The target was a metal-binding protein from Bacteroidota, with the sequence: MKKLPKLGCACEKQDLIESEYRTSNVGIDFTGGRNAEVSIIQCKLCQRIWLKYLVENESLTKSWRWYKGIIAKKEVAGMRPEDAVEHLENLDWYIFGGSYFESTGTFGQGKLNVDL

The starting binder was a nanobody (VHH), with the sequence: QVQLQESGGGLVQPGGSLRLSCAASGFSDPDDFDSWVRQAPGEGREWVSSIEVGTLTAYYADSVKGRFTIARDNVKNTLYLLMDSLKSDDTAVYYCARLAVNPRGELVIYWGQGTQVTVSS

This is the structural model for those sequences.
């Protein structure tokens, strides 16, 4: 059984509400035509820094997906948009949601569902 | 507003040494996080080293550990990278970067303009 992380802040449970974070844009991941937004976000309460990946398929309804995973400060300056998916897939866990998953926040691991 | 300016790059032979500097204008905050990042032609950016402004705790990429030293003079608001035992694959443009919260409360990565380091016989 996978151990769930010990939760110390609401940002580890909540869906992605932009007003609760400070955001710095990294860029757009164009891989496979995704045009996904990649950003670094910092929780205003606990100061934790996350990598955020936001993607949709404009030709489909309910295709929004967001992923949020921990990133160390030393990894931030070298983060390129096209490397974000690999970063998230290598984490022990991340949080995801969006209309596609009908979720406001679910723990996940492994491959991201970014190509619809 | 923070502005970063690198200096100290140049041409050096293998086994040589260089010291890069990154002068910052504006105030610094103990929560700021300063980094050196390099980019060789045709390659993506590669993280080299970082330092926590408040604690001066340093971090290094495996490729440079033992050869490079990051340091910060908090009085002069200046970041340094001391590079020893340089190799040809250290050739790159070196950028300093600062992860900080600006006065408007926004998370920002400030970048310098870069300084060229060329290691060639």
């Amino acid at each position: 059984m996978k151990k769930l992380p010990k939760l110390g802040c609401a940002c580890e449970k909540q869906d992605l509400i932009e007003s609760e974070y400070r955001t710095s844009n990294v860029g757009i991941d164009f891989t496979g035509g995704r045009n996904a937004e990649v950003s670094i976000i910092q929780c205003k309460l606990c100061q934790r820094i996350w990598l955020k990946y936001l993607v949709e398929n404009e030709s489909l309804t309910k295709s929004w997906r967001w992923y949020k995973g921990i990133i160390a400060k030393k990894e931030v300056a070298g983060m390129r948009p096209e490397d974000a998916v690999e970063h998230l897939e290598n984490l022990d866990w991340y949080i995801f949601g969006g209309s596609y998953f009908e979720s406001t926040g679910t723990f996940g691991q492994g491959k991201l569902n970014v190509d619809l | 507003q923070v502005q970063l300016q690198e200096s100290g790059g140049g041409l050096v032979q293998p086994g040589g040494s260089l010291r890069l500097s990154c002068a910052a204008s504006g105030f610094s905050d103990p929560d700021d996080f300063d980094s050196w990042v390099r980019q060789a032609p045709g390659e993506g950016r590669e993280w080299v080293s970082s330092i926590e402004v408040g604690t001066l705790t340093a971090y290094y990429a495996d490729s440079v550990k033992g050869r490079f030293t990051i340091a910060r003079d908090n009085v002069k608001n200046t970041l340094y990278l001391l590079m020893d035992s340089l190799k040809s694959d250290d050739t790159a443009v070196y950028y300093c970067a600062r992860l900080a919260v600006n006065p408007r409360g926004e998370l920002v990565i400030y970048w310098g303009q870069g300084t060229q380091v060329t290691v060639s016989s």

The site on the target comprised a helix carrying Lys73, Lys74, Val76 and Ala77, strands carrying Arg22, Ser24 and Ile40, and nearby loops. In the starting nanobody, Phe33 of CDR1 lay against both helix lysines. From the framework, Val37 and Trp111 covered target Ala77, while Trp47 rested on Lys74 and hydrogen-bonded to its backbone. In CDR3, Leu99 and Ile109 met target Val76, Val101 met Arg22, and Leu107 lay across Arg22, Ser24 and Ile40.

Numbering is sequential along each chain and follows no antibody scheme. All structures were computed, so every effect on binding described here is a prediction rather than a measurement. Each step mutated the best variant so far, called the working design, and was compared with it.

Step 1 changed leucine 107 to valine and isoleucine 109 to phenylalanine, and was far inferior by the score. These CDR3 residues had contacted the target's strands and Val76, respectively, and the variant could not be placed reliably on the target. Shortening one side chain and enlarging the other may have spoiled the fit, but their effects were not separated.

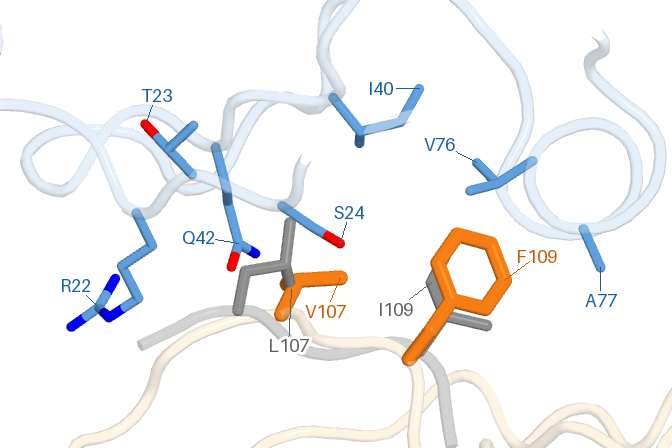
Leucine 107 to valine and isoleucine 109 to phenylalanine, with old side chains in gray, new ones in orange, and target residues including Arg22, Ile40 and Val76 in blue. Dashes in these pictures mark polar contacts in a single prediction; a bond that most other predictions lack is treated as absent in the text.

Step 2, serine 35 to tryptophan, was predicted to be very harmful. The small CDR1 serine had only grazed target Ala77, and no dependable complex was obtained with tryptophan. There was probably too little room beside the helix for an indole ring.

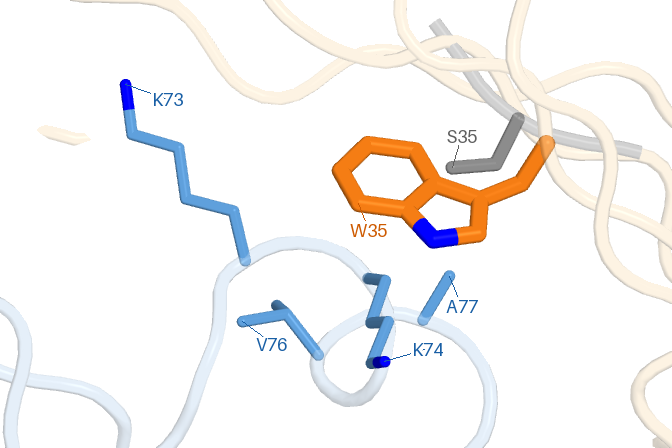
Serine 35 to tryptophan, beside target Lys73, Lys74, Val76 and Ala77.

In step 3, phenylalanine 33 to methionine was superior by the score. Methionine kept the ring's contacts with target Lys73 and Lys74, and nearby binder Asp31 gained a backbone hydrogen bond to Lys73. A flexible, nonpolar chain may have fitted the hydrocarbon stems of the lysines better and let CDR1 settle against the helix. This variant became the working design.

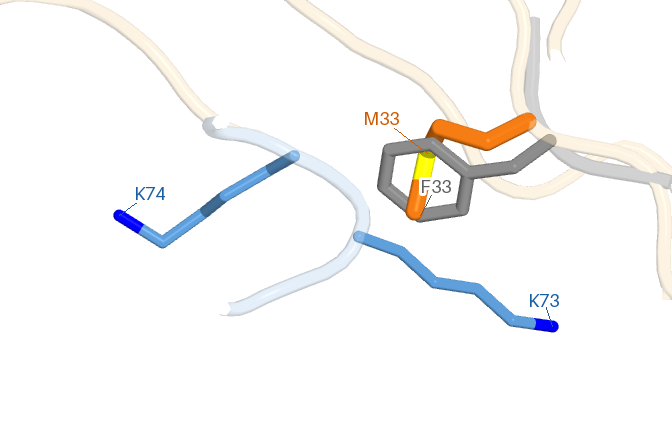
Phenylalanine 33 to methionine, with target Lys73 and Lys74.

Step 4 combined aspartate 31 to glutamate with methionine 33 to tyrosine and was predicted to be harmful. Tyr33 still lay against both target lysines, but Glu31 only brushed Lys73, without the backbone hydrogen bond. Either the longer acid or the return of a ring at position 33 could have shifted the loop. Asp31 and Met33 were retained.

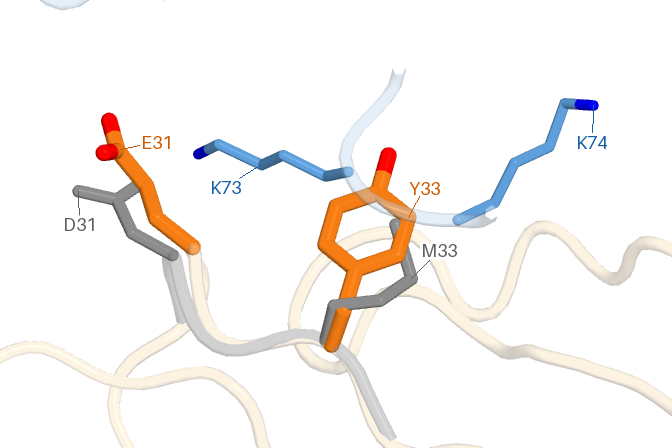
Aspartate 31 to glutamate and methionine 33 to tyrosine, with target Lys73 and Lys74.

Serine 50 to threonine and tyrosine 59 to lysine, in step 5, gave a far inferior score. Both CDR2 residues had touched target Lys74, with Ser50 also hydrogen-bonding to its backbone. The variant's position on the target was uncertain. Threonine's extra methyl group may have crowded that bond, or the new lysine may have been repelled by Lys74.

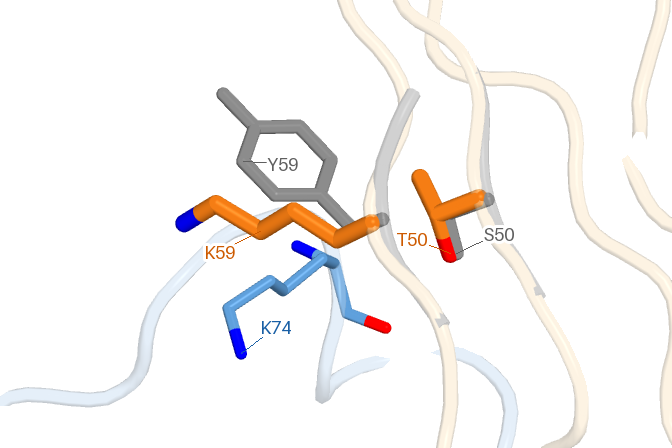
Serine 50 to threonine and tyrosine 59 to lysine, overlaid on the working design's pose beside target Lys74.

Step 6 paired aspartate 31 to glutamate with serine 35 to valine and was predicted to be very harmful. The original residues had provided the backbone bond to target Lys73 and a light touch on Ala77. No trustworthy arrangement emerged for the variant, so crowding by the branched valine was only a possibility, and the glutamate may also have contributed.

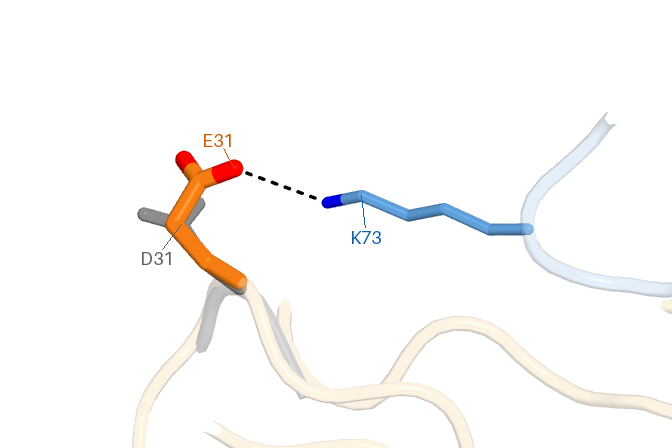
Aspartate 31 to glutamate, next to target Lys73.

Step 7, leucine 107 to phenylalanine, was far inferior by the score. The ring kept the contacts with target Arg22, Ser24 and Ile40 and also reached Ile49. These contacts did not explain the result, although a flat, rigid ring may have matched the strand surface less well than leucine.

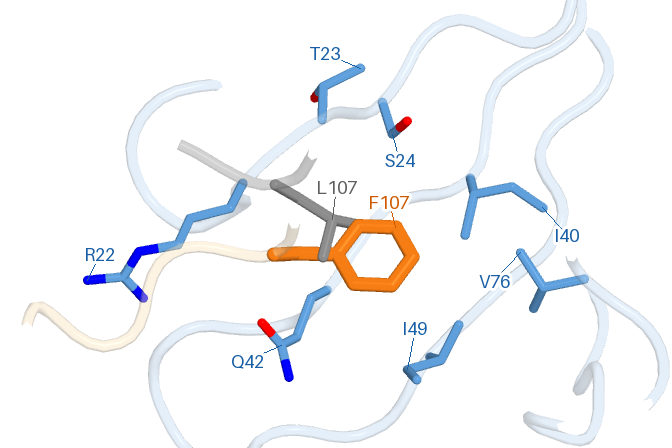
Leucine 107 to phenylalanine, among target Arg22, Ser24, Ile40 and Ile49.

In step 8, leucine 99 to tryptophan and leucine 107 to serine were together predicted to be very harmful. In the working design, Leu99 lay against target Lys73 and Val76, and Leu107 covered the strands. The variant had no well-defined binding mode, plausibly because it added bulk at the helix while removing nonpolar surface from the strand contact.

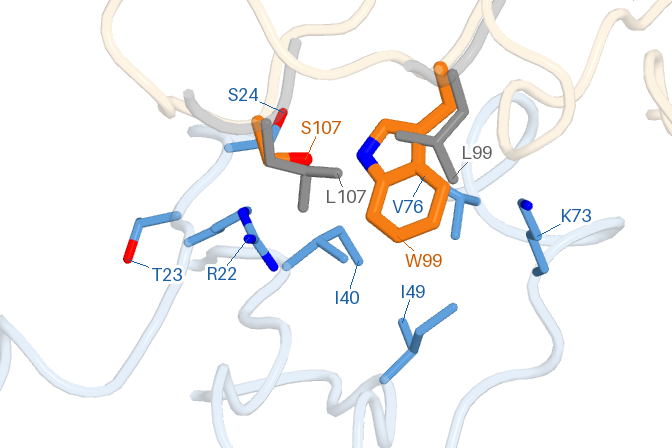
Leucine 99 to tryptophan and leucine 107 to serine, with target Arg22, Ser24, Ile40, Lys73 and Val76.

Step 9 changed leucine 99 to aspartate and leucine 107 to methionine, with a far inferior score. Contacts replacing those of the two leucines could not be assigned reliably. Burying a carboxylate against target Val76 would be expected to cost energy, even near Lys73, but the methionine's share was unknown.

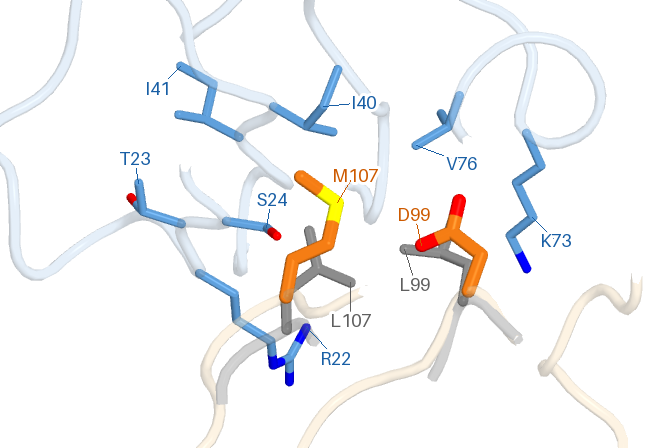
Leucine 99 to aspartate and leucine 107 to methionine, overlaid on the working design's pose near target Arg22, Ile40, Lys73 and Val76.

Valine 101 to phenylalanine, step 10, was predicted to be very harmful. The CDR3 valine had rested on target Arg22, and the variant found no convincing placement. Aromatic rings can stack on arginine, but this position seemed to lack the space or geometry for it.

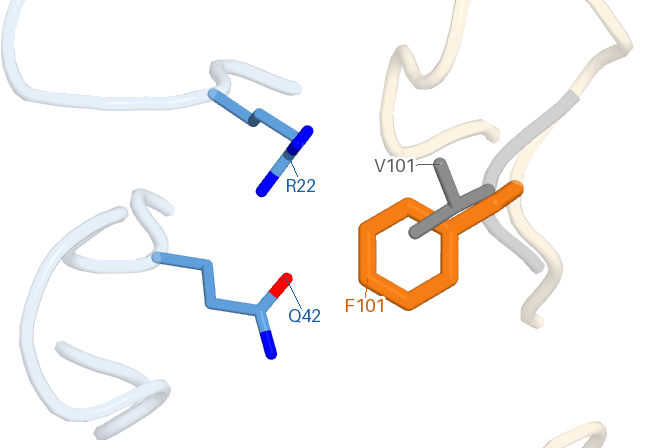
Valine 101 to phenylalanine, with target Arg22 and Gln42.

Step 11 introduced tyrosine 59 to glutamate and isoleucine 109 to methionine, and was inferior by the score. Glu59 kept the contact with target Lys74 and added a salt bridge to it, while Met109 reached Ala77 as well as Val76. Elsewhere, binder Glu52 gained a salt bridge with Lys73, and binder Leu99 lost contact with that lysine. The new ion pairs may not have repaid the loss of the tyrosine ring and the altered nonpolar packing.

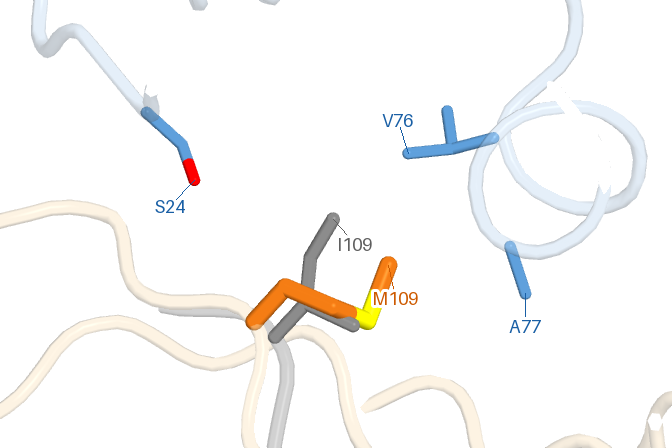
Isoleucine 109 to methionine, with target Ser24, Val76 and Ala77.

In step 12, tyrosine 59 to glutamate with isoleucine 109 to threonine was far inferior by the score. The complex was too uncertain to show whether the contacts with target Lys74 and Val76 survived. This variant differed from that of step 11 only at position 109, suggesting that small, polar threonine suited Val76 less well than a larger nonpolar residue.

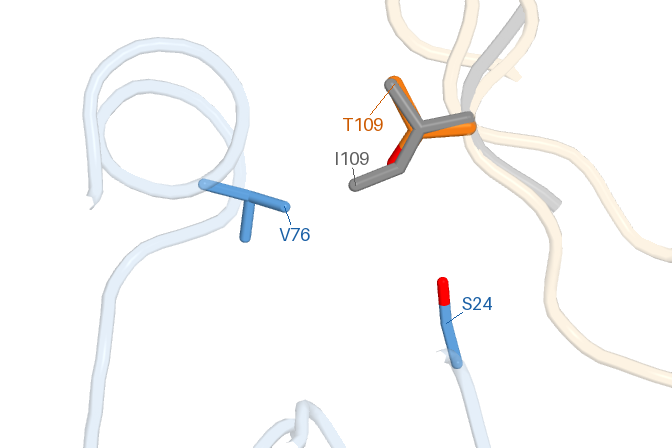
Isoleucine 109 to threonine, with target Ser24 and Val76.

Step 13, aspartate 31 to tryptophan plus methionine 33 to aspartate, was predicted to be very harmful. The old residues had engaged target Lys73 and Lys74, whereas the variant gave no reliable interface. Aspartate would complement the charge of the lysines but could hardly cover their stems as methionine did, and the bulky tryptophan may also have disturbed the loop.

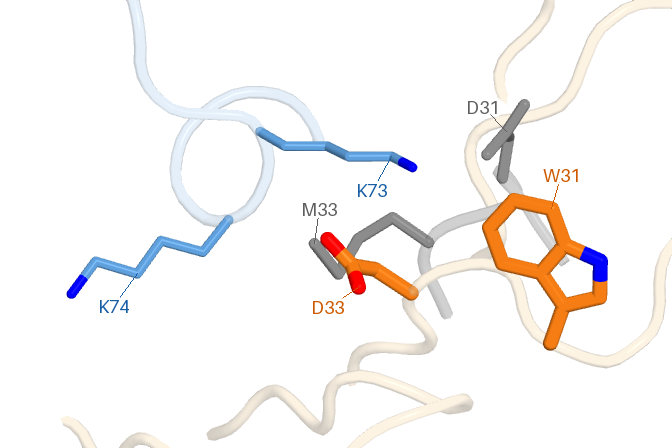
Aspartate 31 to tryptophan and methionine 33 to aspartate, with target Lys73 and Lys74.

Step 14 combined aspartate 31 to tryptophan with methionine 33 to tyrosine and was also far inferior by the score. CDR1, previously set against the target lysines, could not be positioned with confidence. Tyr33 had been compatible with a defined complex in step 4, so tryptophan appeared more disruptive than glutamate at position 31.

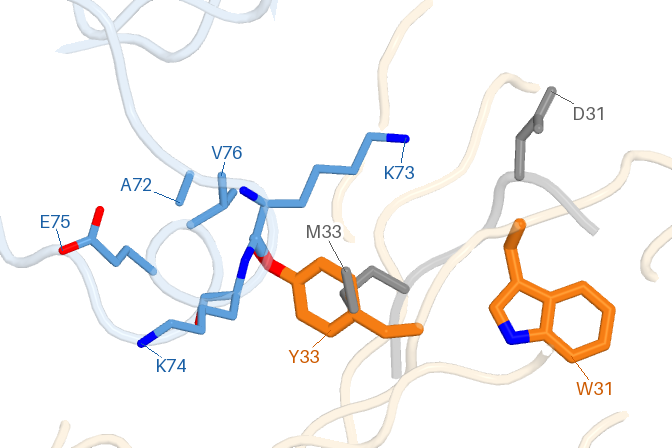
Aspartate 31 to tryptophan and methionine 33 to tyrosine, along target Ala72 to Val76.

For step 15, valine 101 to tryptophan and glycine 105 to leucine, the predicted effect was very harmful. Val101 had contacted target Arg22 and Gly105, also in CDR3, had scarcely reached it. The variant's binding mode was unresolved. This agreed with the poor tolerance of a ring at position 101 in step 10, but said little about the leucine.

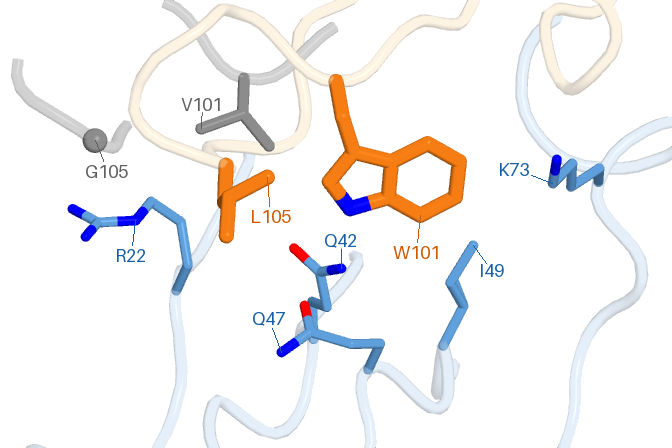
Valine 101 to tryptophan and glycine 105 to leucine, with target Arg22, Gln42, Gln47 and Ile49.

Step 16 changed serine 35 to arginine and glycine 105 to alanine, and was far inferior by the score. The original residues had made only marginal contact, with target Ala77 and Arg22 respectively, yet no credible complex remained. A long, positive side chain near the helix lysines was a likely cause, although it was not tested alone.

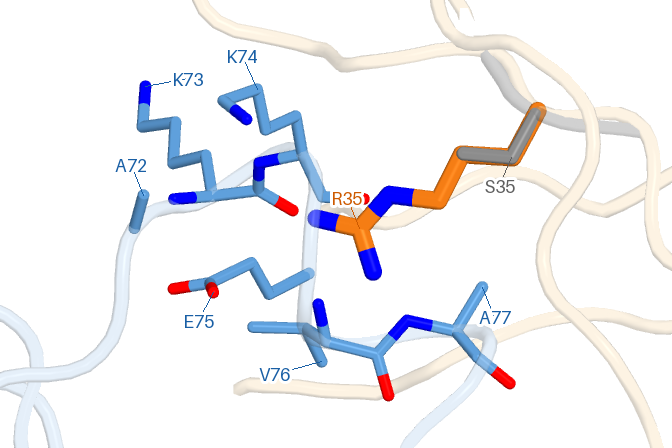
Serine 35 to arginine, overlaid on the working design's pose along target Ala72 to Ala77.

Step 17 changed glutamate 52 to serine and glycine 105 to aspartate, and was far superior by the score. Where glycine had hardly touched target Arg22, Asp105 lay against it and formed salt bridges with both Arg22 and the loop residue Lys44. Position 52, in CDR2, had no consistent target contact before or after. Charge pairing was the most apparent explanation, but a contribution from Ser52 could not be excluded. Both mutations joined Met33 in the working design.

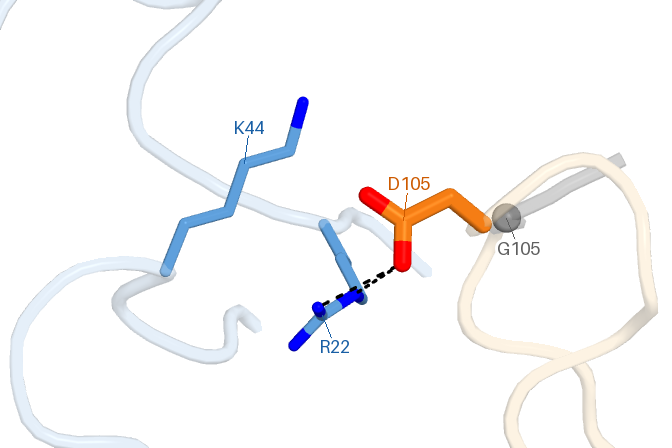
Glycine 105 to aspartate, with target Arg22 and Lys44.

In step 18, serine 35 to arginine with tyrosine 59 to glycine was predicted to be very harmful. Ser35 had lightly touched target Lys74 and Ala77, and Tyr59 had lain against Lys74. The variant could not be seated reliably, perhaps because arginine brought bulk and like charge toward that lysine while glycine removed its aromatic cover.

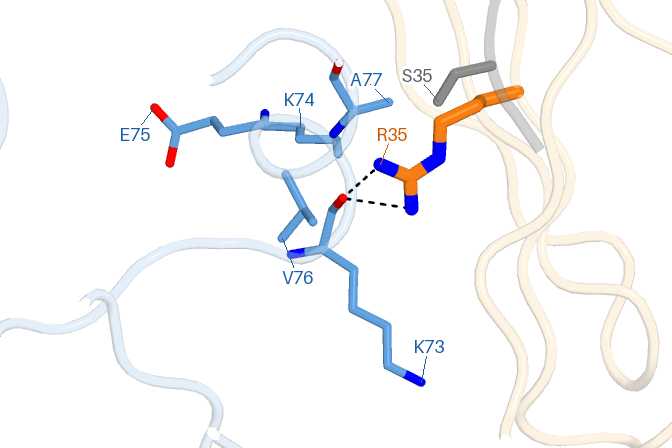
Serine 35 to arginine, beside target Lys73, Lys74 and Ala77.

Step 19, leucine 107 to valine, was far inferior by the score. Valine kept contact with target Arg22 and Ser24, added Thr23 and made a backbone hydrogen bond to Ser24, but no longer reached Ile40. That loss may have mattered. Phenylalanine had reached Ile40 in step 7 and still fared poorly, however, so the position appeared to need leucine's shape as well as its length.

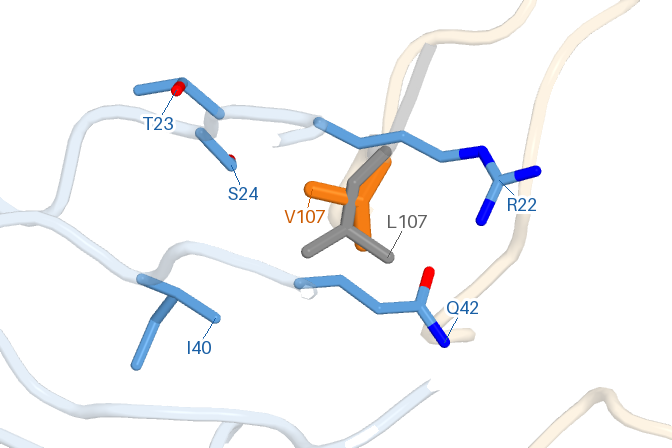
Leucine 107 to valine, with target Arg22, Thr23, Ser24 and Ile40.

The best design overall was that of step 17, which carried phenylalanine 33 to methionine, glutamate 52 to serine and glycine 105 to aspartate. It was far superior to the start by the score, and its interface was predicted with confidence. Its sequence was: QVQLQESGGGLVQPGGSLRLSCAASGFSDPDDMDSWVRQAPGEGREWVSSISVGTLTAYYADSVKGRFTIARDNVKNTLYLLMDSLKSDDTAVYYCARLAVNPRDELVIYWGQGTQVTVSS

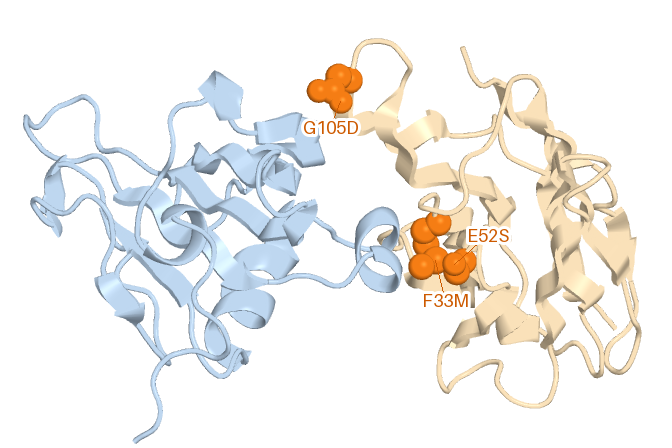
The whole final complex, with the target in pale blue, the binder in pale orange, and binder Met33, Ser52 and Asp105 as orange spheres.

At the target's helix, the predictions favored close, largely nonpolar packing supported by backbone hydrogen bonds. Flexible Met33 suited target Lys73 and Lys74 better than phenylalanine, with Asp31 making a backbone bond to Lys73. Binder Trp47 and Ser50 bonded to the backbone of Lys74, and Tyr59 lay against that residue. Aliphatic Leu99 and Ile109 covered target Val76, and Val37 and Trp111 covered Ala77. Binder Arg45 bonded to the backbone of target Met79 and touched Arg80, though no framework position was varied. At the strands, the predictions favored leucine at 107, a compact valine at 101, and an aspartate at 105, tested together with Ser52, to pair with target Arg22 and Lys44.

The predictions disfavored aromatic rings at binder positions 101 and 107, a shorter side chain at 107, and bulk at 35. On the weaker evidence of paired mutations, they also disfavored tryptophan at 31 or 99 and small polar or acidic residues at 33, 99 and 109. Added contacts and salt bridges did not by themselves improve predicted binding. The favored design kept its closely fitting side chains and placed a complementary charge at a position that had made little contact before.